The target is an HmuY family protein from Sphingobacterium.

Target sequence: MTKPYFKFSTGEVVKKPGDDNWDICFEHAQLKINGGTMGNPVRTGNAKAIIVHTAYQNIKDIPNLSDLKQDDGRTDFALGYRSGGKTWYYMDENNFYMPYPEKTMFIQTADQKGFVKLQILSFYRDMPNLKGETYESISTRAGFFTFRYQYIEKGQRFH

Starting binder sequence: MDEYIVTIPAGMDEETIELRQVVGKHNPNLMGDADDLIFAEDDEELDDAFDRILANFPAGSPEARRLRRLYRRYRRRRRRRRR

In silico complex, binder last:
Amino acid sequence: MTKPYFKFSTGEVVKKPGDDNWDICFEHAQLKINGGTMGNPVRTGNAKAIIVHTAYQNIKDIPNLSDLKQDDGRTDFALGYRSGGKTWYYMDENNFYMPYPEKTMFIQTADQKGFVKLQILSFYRDMPNLKGETYESISTRAGFFTFRYQYIEKGQRFH
Amino acid sequence: MDEYIVTIPAGMDEETIELRQVVGKHNPNLMGDADDLIFAEDDEELDDAFDRILANFPAGSPEARRLRRLYRRYRRRRRRRRR
């Protein structure tokens, strides 16, 4: 099973990750950034990030950059770790991965040139309604991150 | 300035799905420990998370035996990925 790597400035999945050519990677439900001291993968870039507890559409400005984190510890991921309100999702009563509508991921890119606001919209292929589904009936569609984002450079504002 | 909507398939393996199902049906409050097991960075973290989960099942119960079988398969497959 591969971990997809993504670079926001190009909008592309990165086939040969290294240096600062990727910003974020996805492993199961965990969001990992290309910055920090953790391995698996080795972080070779300088990305930083934080979860902003504000709805995506309401974020216009860059937060205080001194508050940003990197992936520096086993429970110290910049974009959070675990269910239970610590990261982008909660587990509902049917054990579905549900994005919080008022959590936005803010990311300074691995090359330090850009900033991103990102909202996860769904963890399930084709963004299903989930009504009438069970954990088992939807399981083969899990692990499909659908997200929206804006990429800006220094001196710009989010829309 | 453009806004983009992207879908990226990260995938989830069968053992992870089944393990979370067994744990969640038994005690939803253990889902944090299930996440620790999935996101563990080394064998010590992995085994510690599994031991915490297993401690919440009666010794010798069918669920405990099922969890041990799932865990053995998961642990073997995870080791192959660490090359």

Every structure and binding outcome described here is a computed prediction, not a measurement.

Round 1 changes the binder's G to S at position 24, F to Y at position 39 and R to D at position 52. Predicted affinity stays about level. S24 hydrogen bonds to target E136, and Y39 to target Y89, while position 52 stays off the interface. Binder I17 and R20 lose packing, which may offset those gains. The starting design remains the parent sequence.

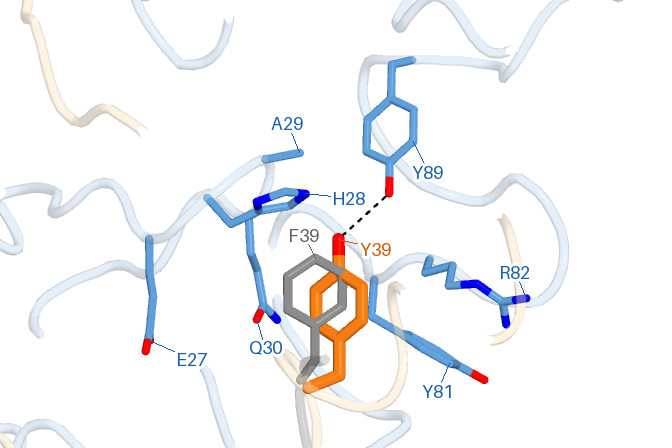
F to Y at position 39 near target Q30, R82 and Y89, with the old side chain gray, the new one orange and target residues blue. In every panel, a dashed line is a polar contact in that particular model; the description keeps to bonds found in a majority of the models.

Round 2 makes M to G at position 1, D to T at position 2 and A to F at position 10. The set is predicted to be tolerated, without a gain, and is not kept. G1 trades packing on target I152 and H159 for a backbone hydrogen bond to H159, and position 2 stays peripheral. In the loop after the binder's strand, F10 reaches target H28 and F123 but leaves F26, so this site seems to have room for a ring.

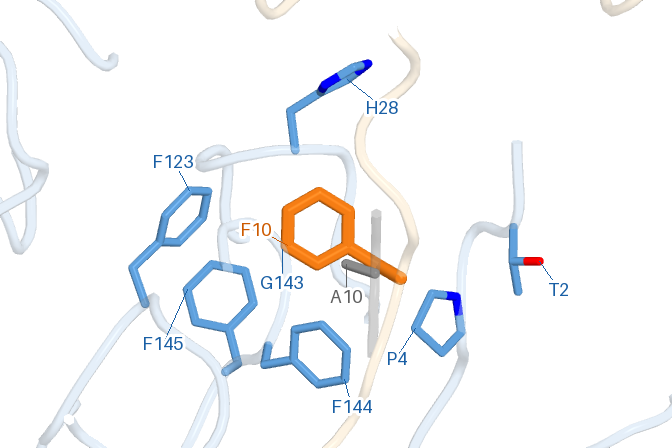
A to F at position 10, with target P4, H28, F123 and F145.

Round 3 combines Y to F at position 4, R to M at position 20 and G to Q at position 32. Computed binding hardly moves, and the parent sequence stands. F4 keeps the backbone pairing with target Y149. Methionine cannot make R20's hydrogen bond to target Y97 and lies against Y135 instead, while Q32 adds a bond to target S83. The contacts appear to be traded about evenly.

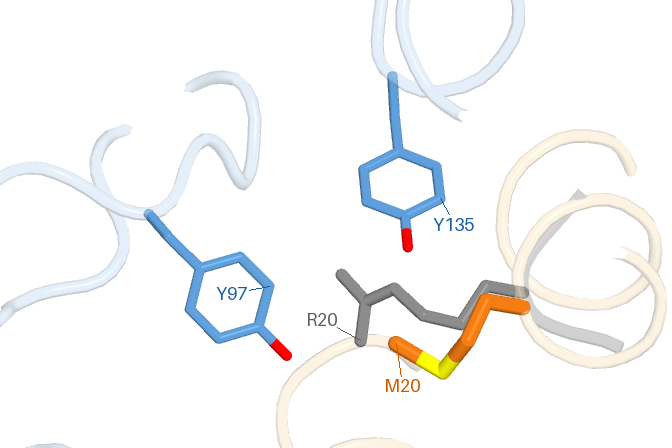
R to M at position 20 near target Y97 and Y135, with the old binder overlaid on the new pose.

Round 4 introduces V to F at position 6, P to W at position 9 and E to W at position 41. These changes are predicted to be damaging and are dropped. The model cannot place this binder reliably, so only the old contacts offer clues. In the binder's strand, V6 nestles against target F6, F147 and Y149, and P9 rests on target F144. E41 forms a salt bridge with target K32. Large rings could crowd the strand pairing, and tryptophan cannot supply the charge, but no one change can be blamed.

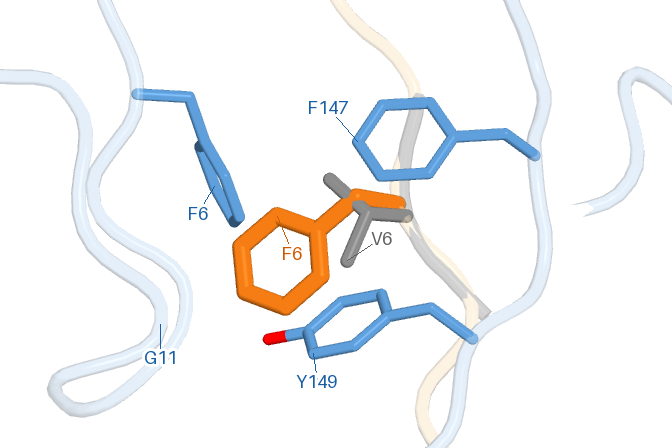
V to F at position 6, with target F6, F147 and Y149.

Round 5 makes A to V at position 10, M to L at position 12 and I to V at position 17. Predicted affinity rises, and this becomes the parent sequence. V10 keeps alanine's contacts with target P4, F26, G143 and F145 and adds E27. L12 extends beyond target F123 to H28, A142 and G143. In the first helix, position 17 shifts from target S139 to Y135. The branched side chains plausibly fit this partly aromatic patch more snugly, though the credit is shared.

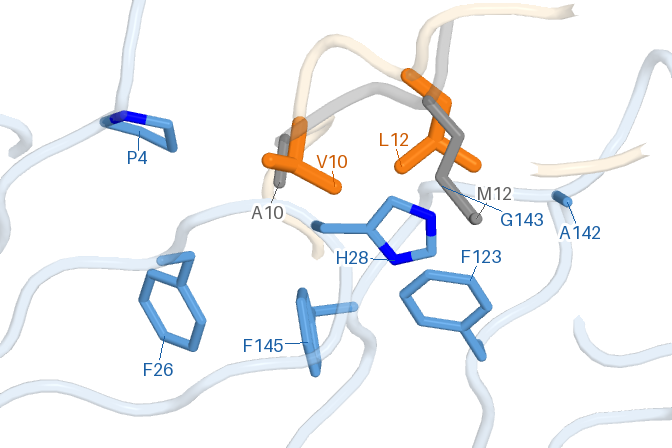
A to V at position 10 and M to L at position 12, with target F26, H28, F123 and F145.

Round 6 changes V to S at position 10, E to L at position 18 and A to Y at position 40. The combination is expected to hurt and is discarded. S10 bonds to the backbone of target H28 but loses P4 and E27, and L18 makes no lasting contact. Y40 settles against target R74, while binder E41 loses its salt bridge to that arginine. Either reduced loop packing or the lost charge pair could contribute.

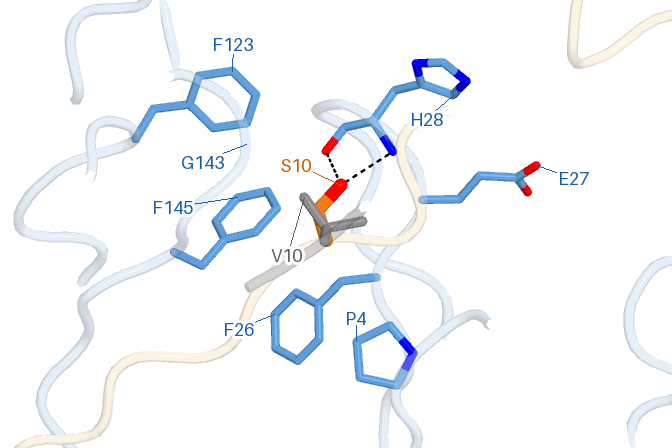
V to S at position 10, with target P4, F26, H28 and F145.

Round 7 is D to Y at position 2, which leaves predicted binding essentially unchanged and is not kept. Both residues only graze target Y149, Q150 and Y151, so the ring finds little to do. The salt bridge from binder E41 to target R74 disappears here too, suggesting that its loss alone does not explain round 6.

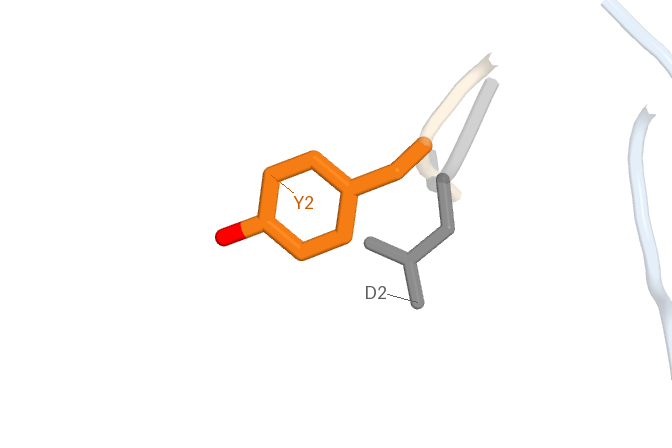
D to Y at position 2, with no target residue near enough to show.

Round 8 isolates Y to F at position 4. It is computed to be neutral, so tyrosine stays. Both rings lie against target Y149 and preserve the backbone hydrogen bonding to it. The hydroxyl appears dispensable.

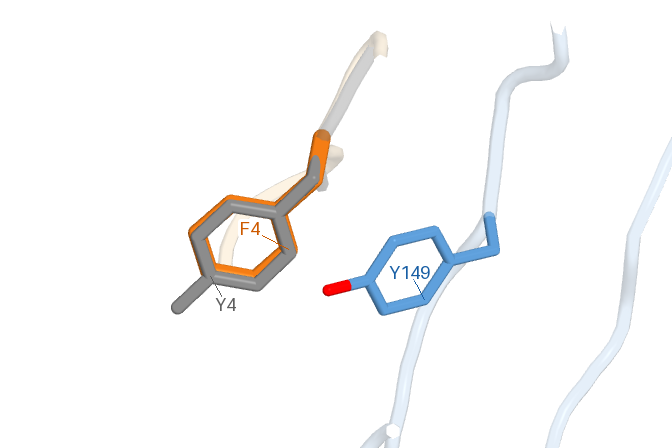
Y to F at position 4, beside target Y149.

Round 9 makes F to Q at position 39, in the binder's second helix. This is predicted to boost binding and is carried forward. Glutamine retains the packing on target Q30 and Y81 and the backbone bond to R74, and adds a hydrogen bond to target K32. Binder R20 and Q21 also reach target N95. An amide probably suits these polar surroundings because it can both pack and hydrogen bond, although the hydroxyl of Y39 brought no net gain in round 1's combination.

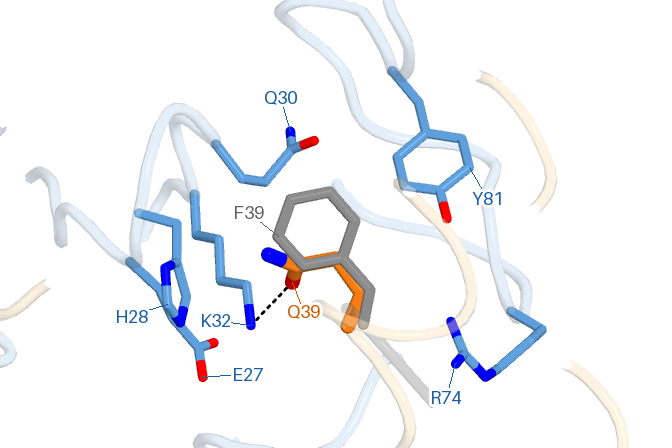
F to Q at position 39, with target Q30, K32, R74 and Y81.

Round 10 combines I to L at position 38, Q to I at position 39 and R to L at position 81. Predicted affinity falls, and the parent sequence is retained. L38 still rests on target H28, and L81 only brushes target M1. I39 adds packing on target F77 but gives up the bonds to K32 and R74, and the binder's contacts with target N95 vanish. Reversing the gains of round 9 is a likely cause, though it is not isolated.

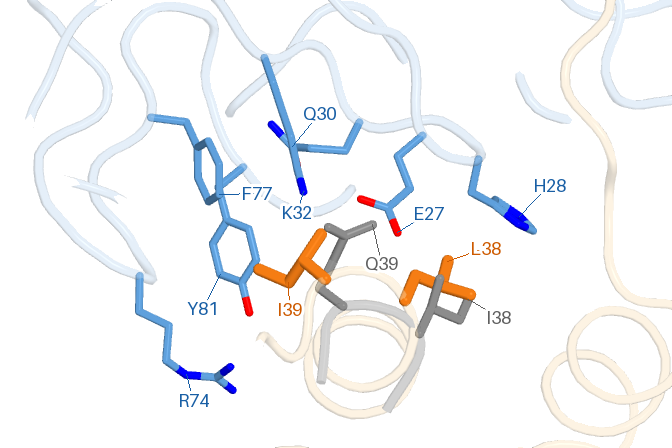
Q to I at position 39 and I to L at position 38, with target H28, Q30, K32 and F77.

Round 11 changes Y to N at position 4, V to I at position 10 and E to D at position 18. The result is computed to be unfavorable and is set aside. N4 still pairs with target Y149, but neighboring binder E3 loses its hold on target Q150. I10 moves off target F26 toward T2, H28 and F123, and D18 no longer grazes target Y135. The strand's end may be less well anchored. Simple crowding at position 10 seems unlikely, since the larger phenylalanine was tolerated.

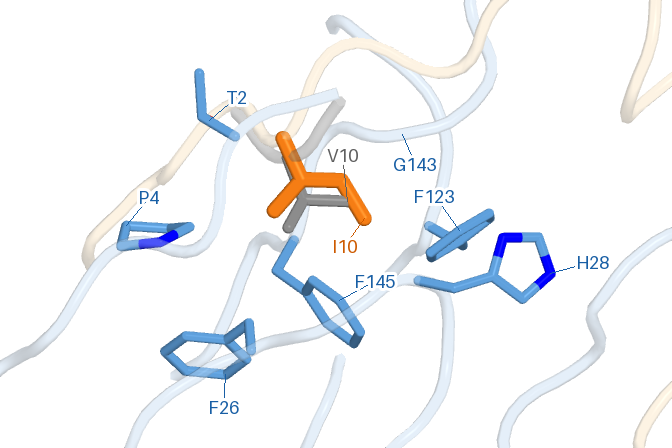
V to I at position 10, with target T2, F26, H28 and F123.

Round 12 makes E to Y at position 18, D to E at position 33 and E to D at position 41. Together they are predicted to diminish binding, and none is kept. Y18 finds no stable partner, and E33 stays at the fringe of target R82. The shorter D41 scarcely reaches target R74, which E41 lay against. The first helix also loses contacts with target Y135 and N95, so the cost could arise in either region.

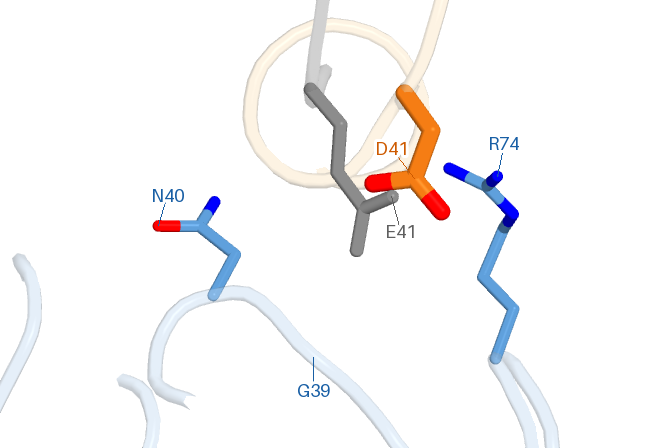
E to D at position 41, near target N40 and R74.

Round 13 is R to K at position 75, with no appreciable effect on predicted affinity. Neither residue in this last helix holds a contact with the target, and the charge is conserved. Arginine stays.

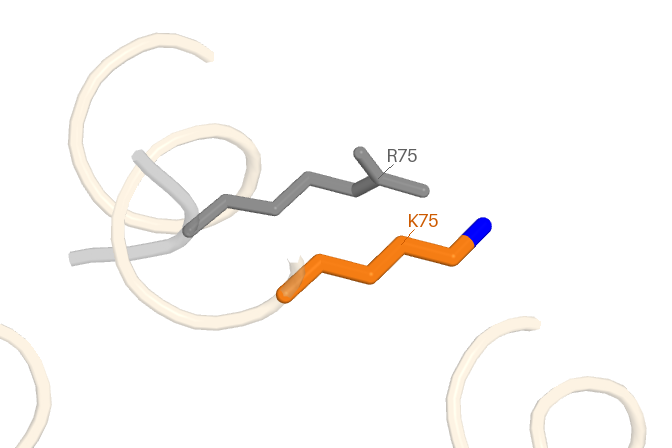
R to K at position 75, with no target residue within drawing range.

Round 14 makes E to Q at position 3. It is predicted to be tolerated but offers no improvement, so it is not adopted. Glutamine reproduces glutamate's packing and hydrogen bonds with target Y56 and Q150, which suggests that reach and polarity matter here more than charge.

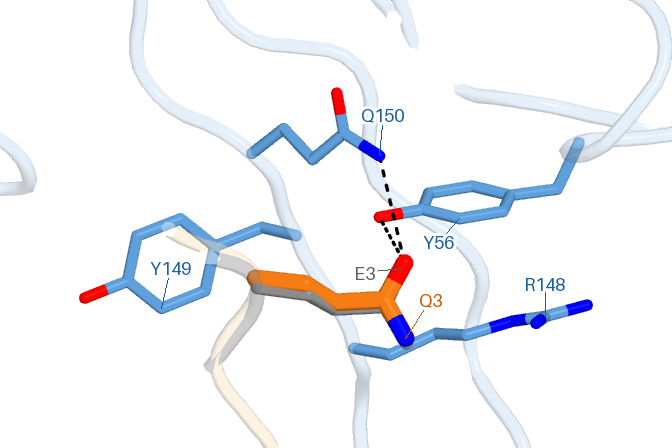
E to Q at position 3, with target Y56 and Q150.

Round 15 combines V to I at position 17, G to N at position 24 and I to N at position 38. Predicted affinity rises sharply, giving a new parent sequence. The restored I17 lies against target T140. Where glycine hardly met the target, N24 hydrogen bonds to N95 and packs against Y135, and binder R20 now engages Y135 too. N38 keeps the contact with target H28. Firmer seating of the first helix is a plausible explanation, but none of these changes is tested alone.

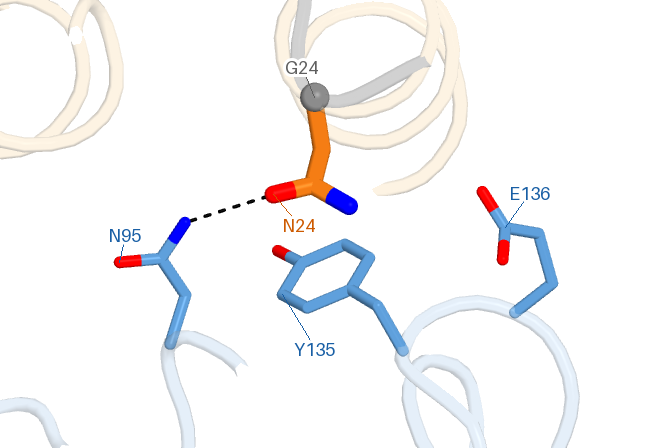
G to N at position 24 near target N95, Y135 and E136, with the old binder overlaid on the new pose.

Round 16 changes I to L at position 5, V to R at position 10 and Q to N at position 39. This set is expected to hurt and is dropped. Position 5 remains marginal to the interface. R10 leaves target F26, H28 and F145 to bond with the backbone of T140 and A142, bringing its positive charge close to target R125. In the parent sequence, Q39 now bonds to target H28 and Y89, whereas N39 only packs against Y81. Repulsion and lost hydrogen bonds may both contribute.

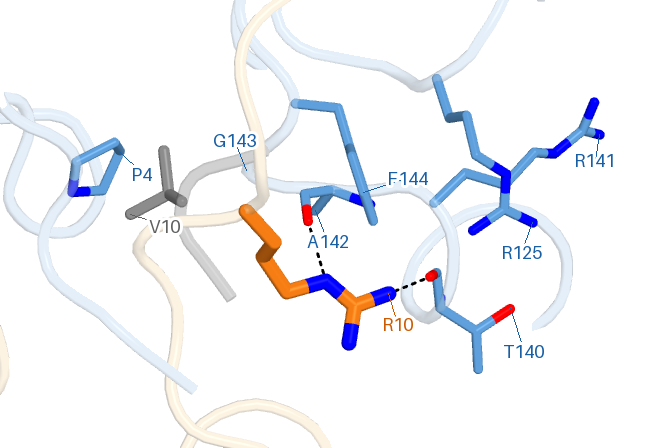
V to R at position 10, with target R125, T140, A142 and F144.

Round 17 makes V to R at position 10, G to K at position 32 and D to E at position 43. Computed binding is about the same, and the parent sequence stands. R10 again bonds to the backbone of target T140, this time without the close approach to R125. K32 loses glycine's backbone bond to target R82, and position 43 stays clear of the target. Arginine at position 10 can apparently be accommodated, depending on its pose and the accompanying changes.

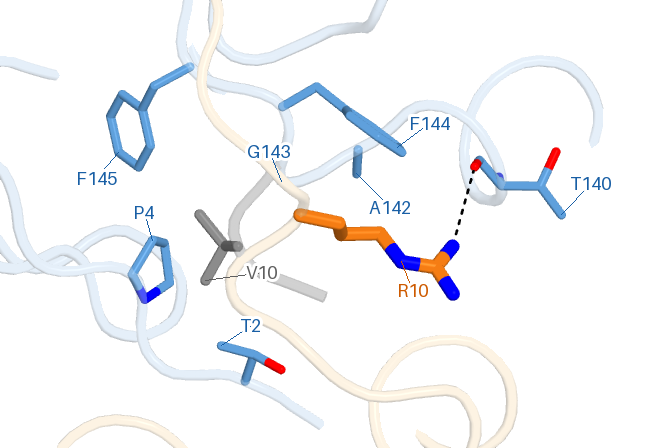
V to R at position 10, with target T140, G143, F144 and F145.

Round 18 isolates Q to N at position 39, which is predicted to be tolerated without a gain, so glutamine stays. The shorter amide loses target H28 and Q30 but keeps the bond to Y89 and rests against R82, while binder D35 takes up a bond to H28. The decline in round 16 therefore seems to involve the combination or position 5, and the contacts do not settle which.

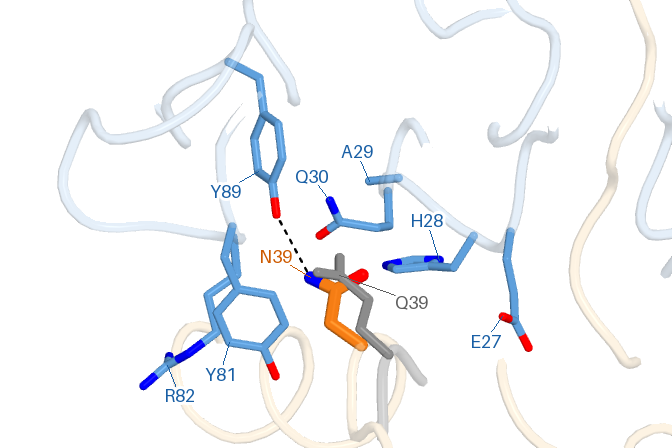
Q to N at position 39, with target H28, Q30, R82 and Y89.

The best design is the one from round 15, with a confidently modelled interface and far stronger predicted binding than the start. It differs from the starting binder by V10, L12, N24, N38 and Q39.

Final sequence: MDEYIVTIPVGLDEETIELRQVVNKHNPNLMGDADDLNQAEDDEELDDAFDRILANFPAGSPEARRLRRLYRRYRRRRRRRRR

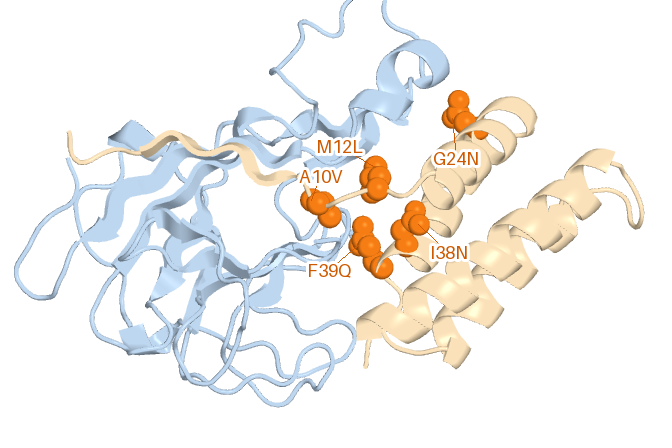
The whole final complex, with the target pale blue, the binder pale orange and side chains that differ from the start as orange spheres.

For this target, the predictions favor a binder strand whose positions 4, 6 and 8 pair with target Y149, F147 and F145, with aliphatic V6 and I8 against the aromatic surface. Position 3 accepts E or Q for bonding to target Y56 and Q150, and position 4 accepts Y or F. The following loop does best with V10 and L12 together, although position 10 can accommodate larger residues.

In the first helix, the predictions favor I17 alongside polar R20 and N24, which engage target Y97, Y135 and N95. The second helix does best with N38 beside target H28 and an amide, Q or N, at position 39. That is the only position where a lone change improves predicted binding. Acidic D36, E41 and E45 complement target R82, K32 and R74, though none is tested alone.

The predictions argue against loading positions 6, 9 and 41 with large rings together. They also suggest caution with a nonpolar residue at position 39, an arginine that approaches target R125, or replacing E18 or E41, although each warning comes at least partly from combined changes. Little gain is expected from peripheral positions such as 2 and 75.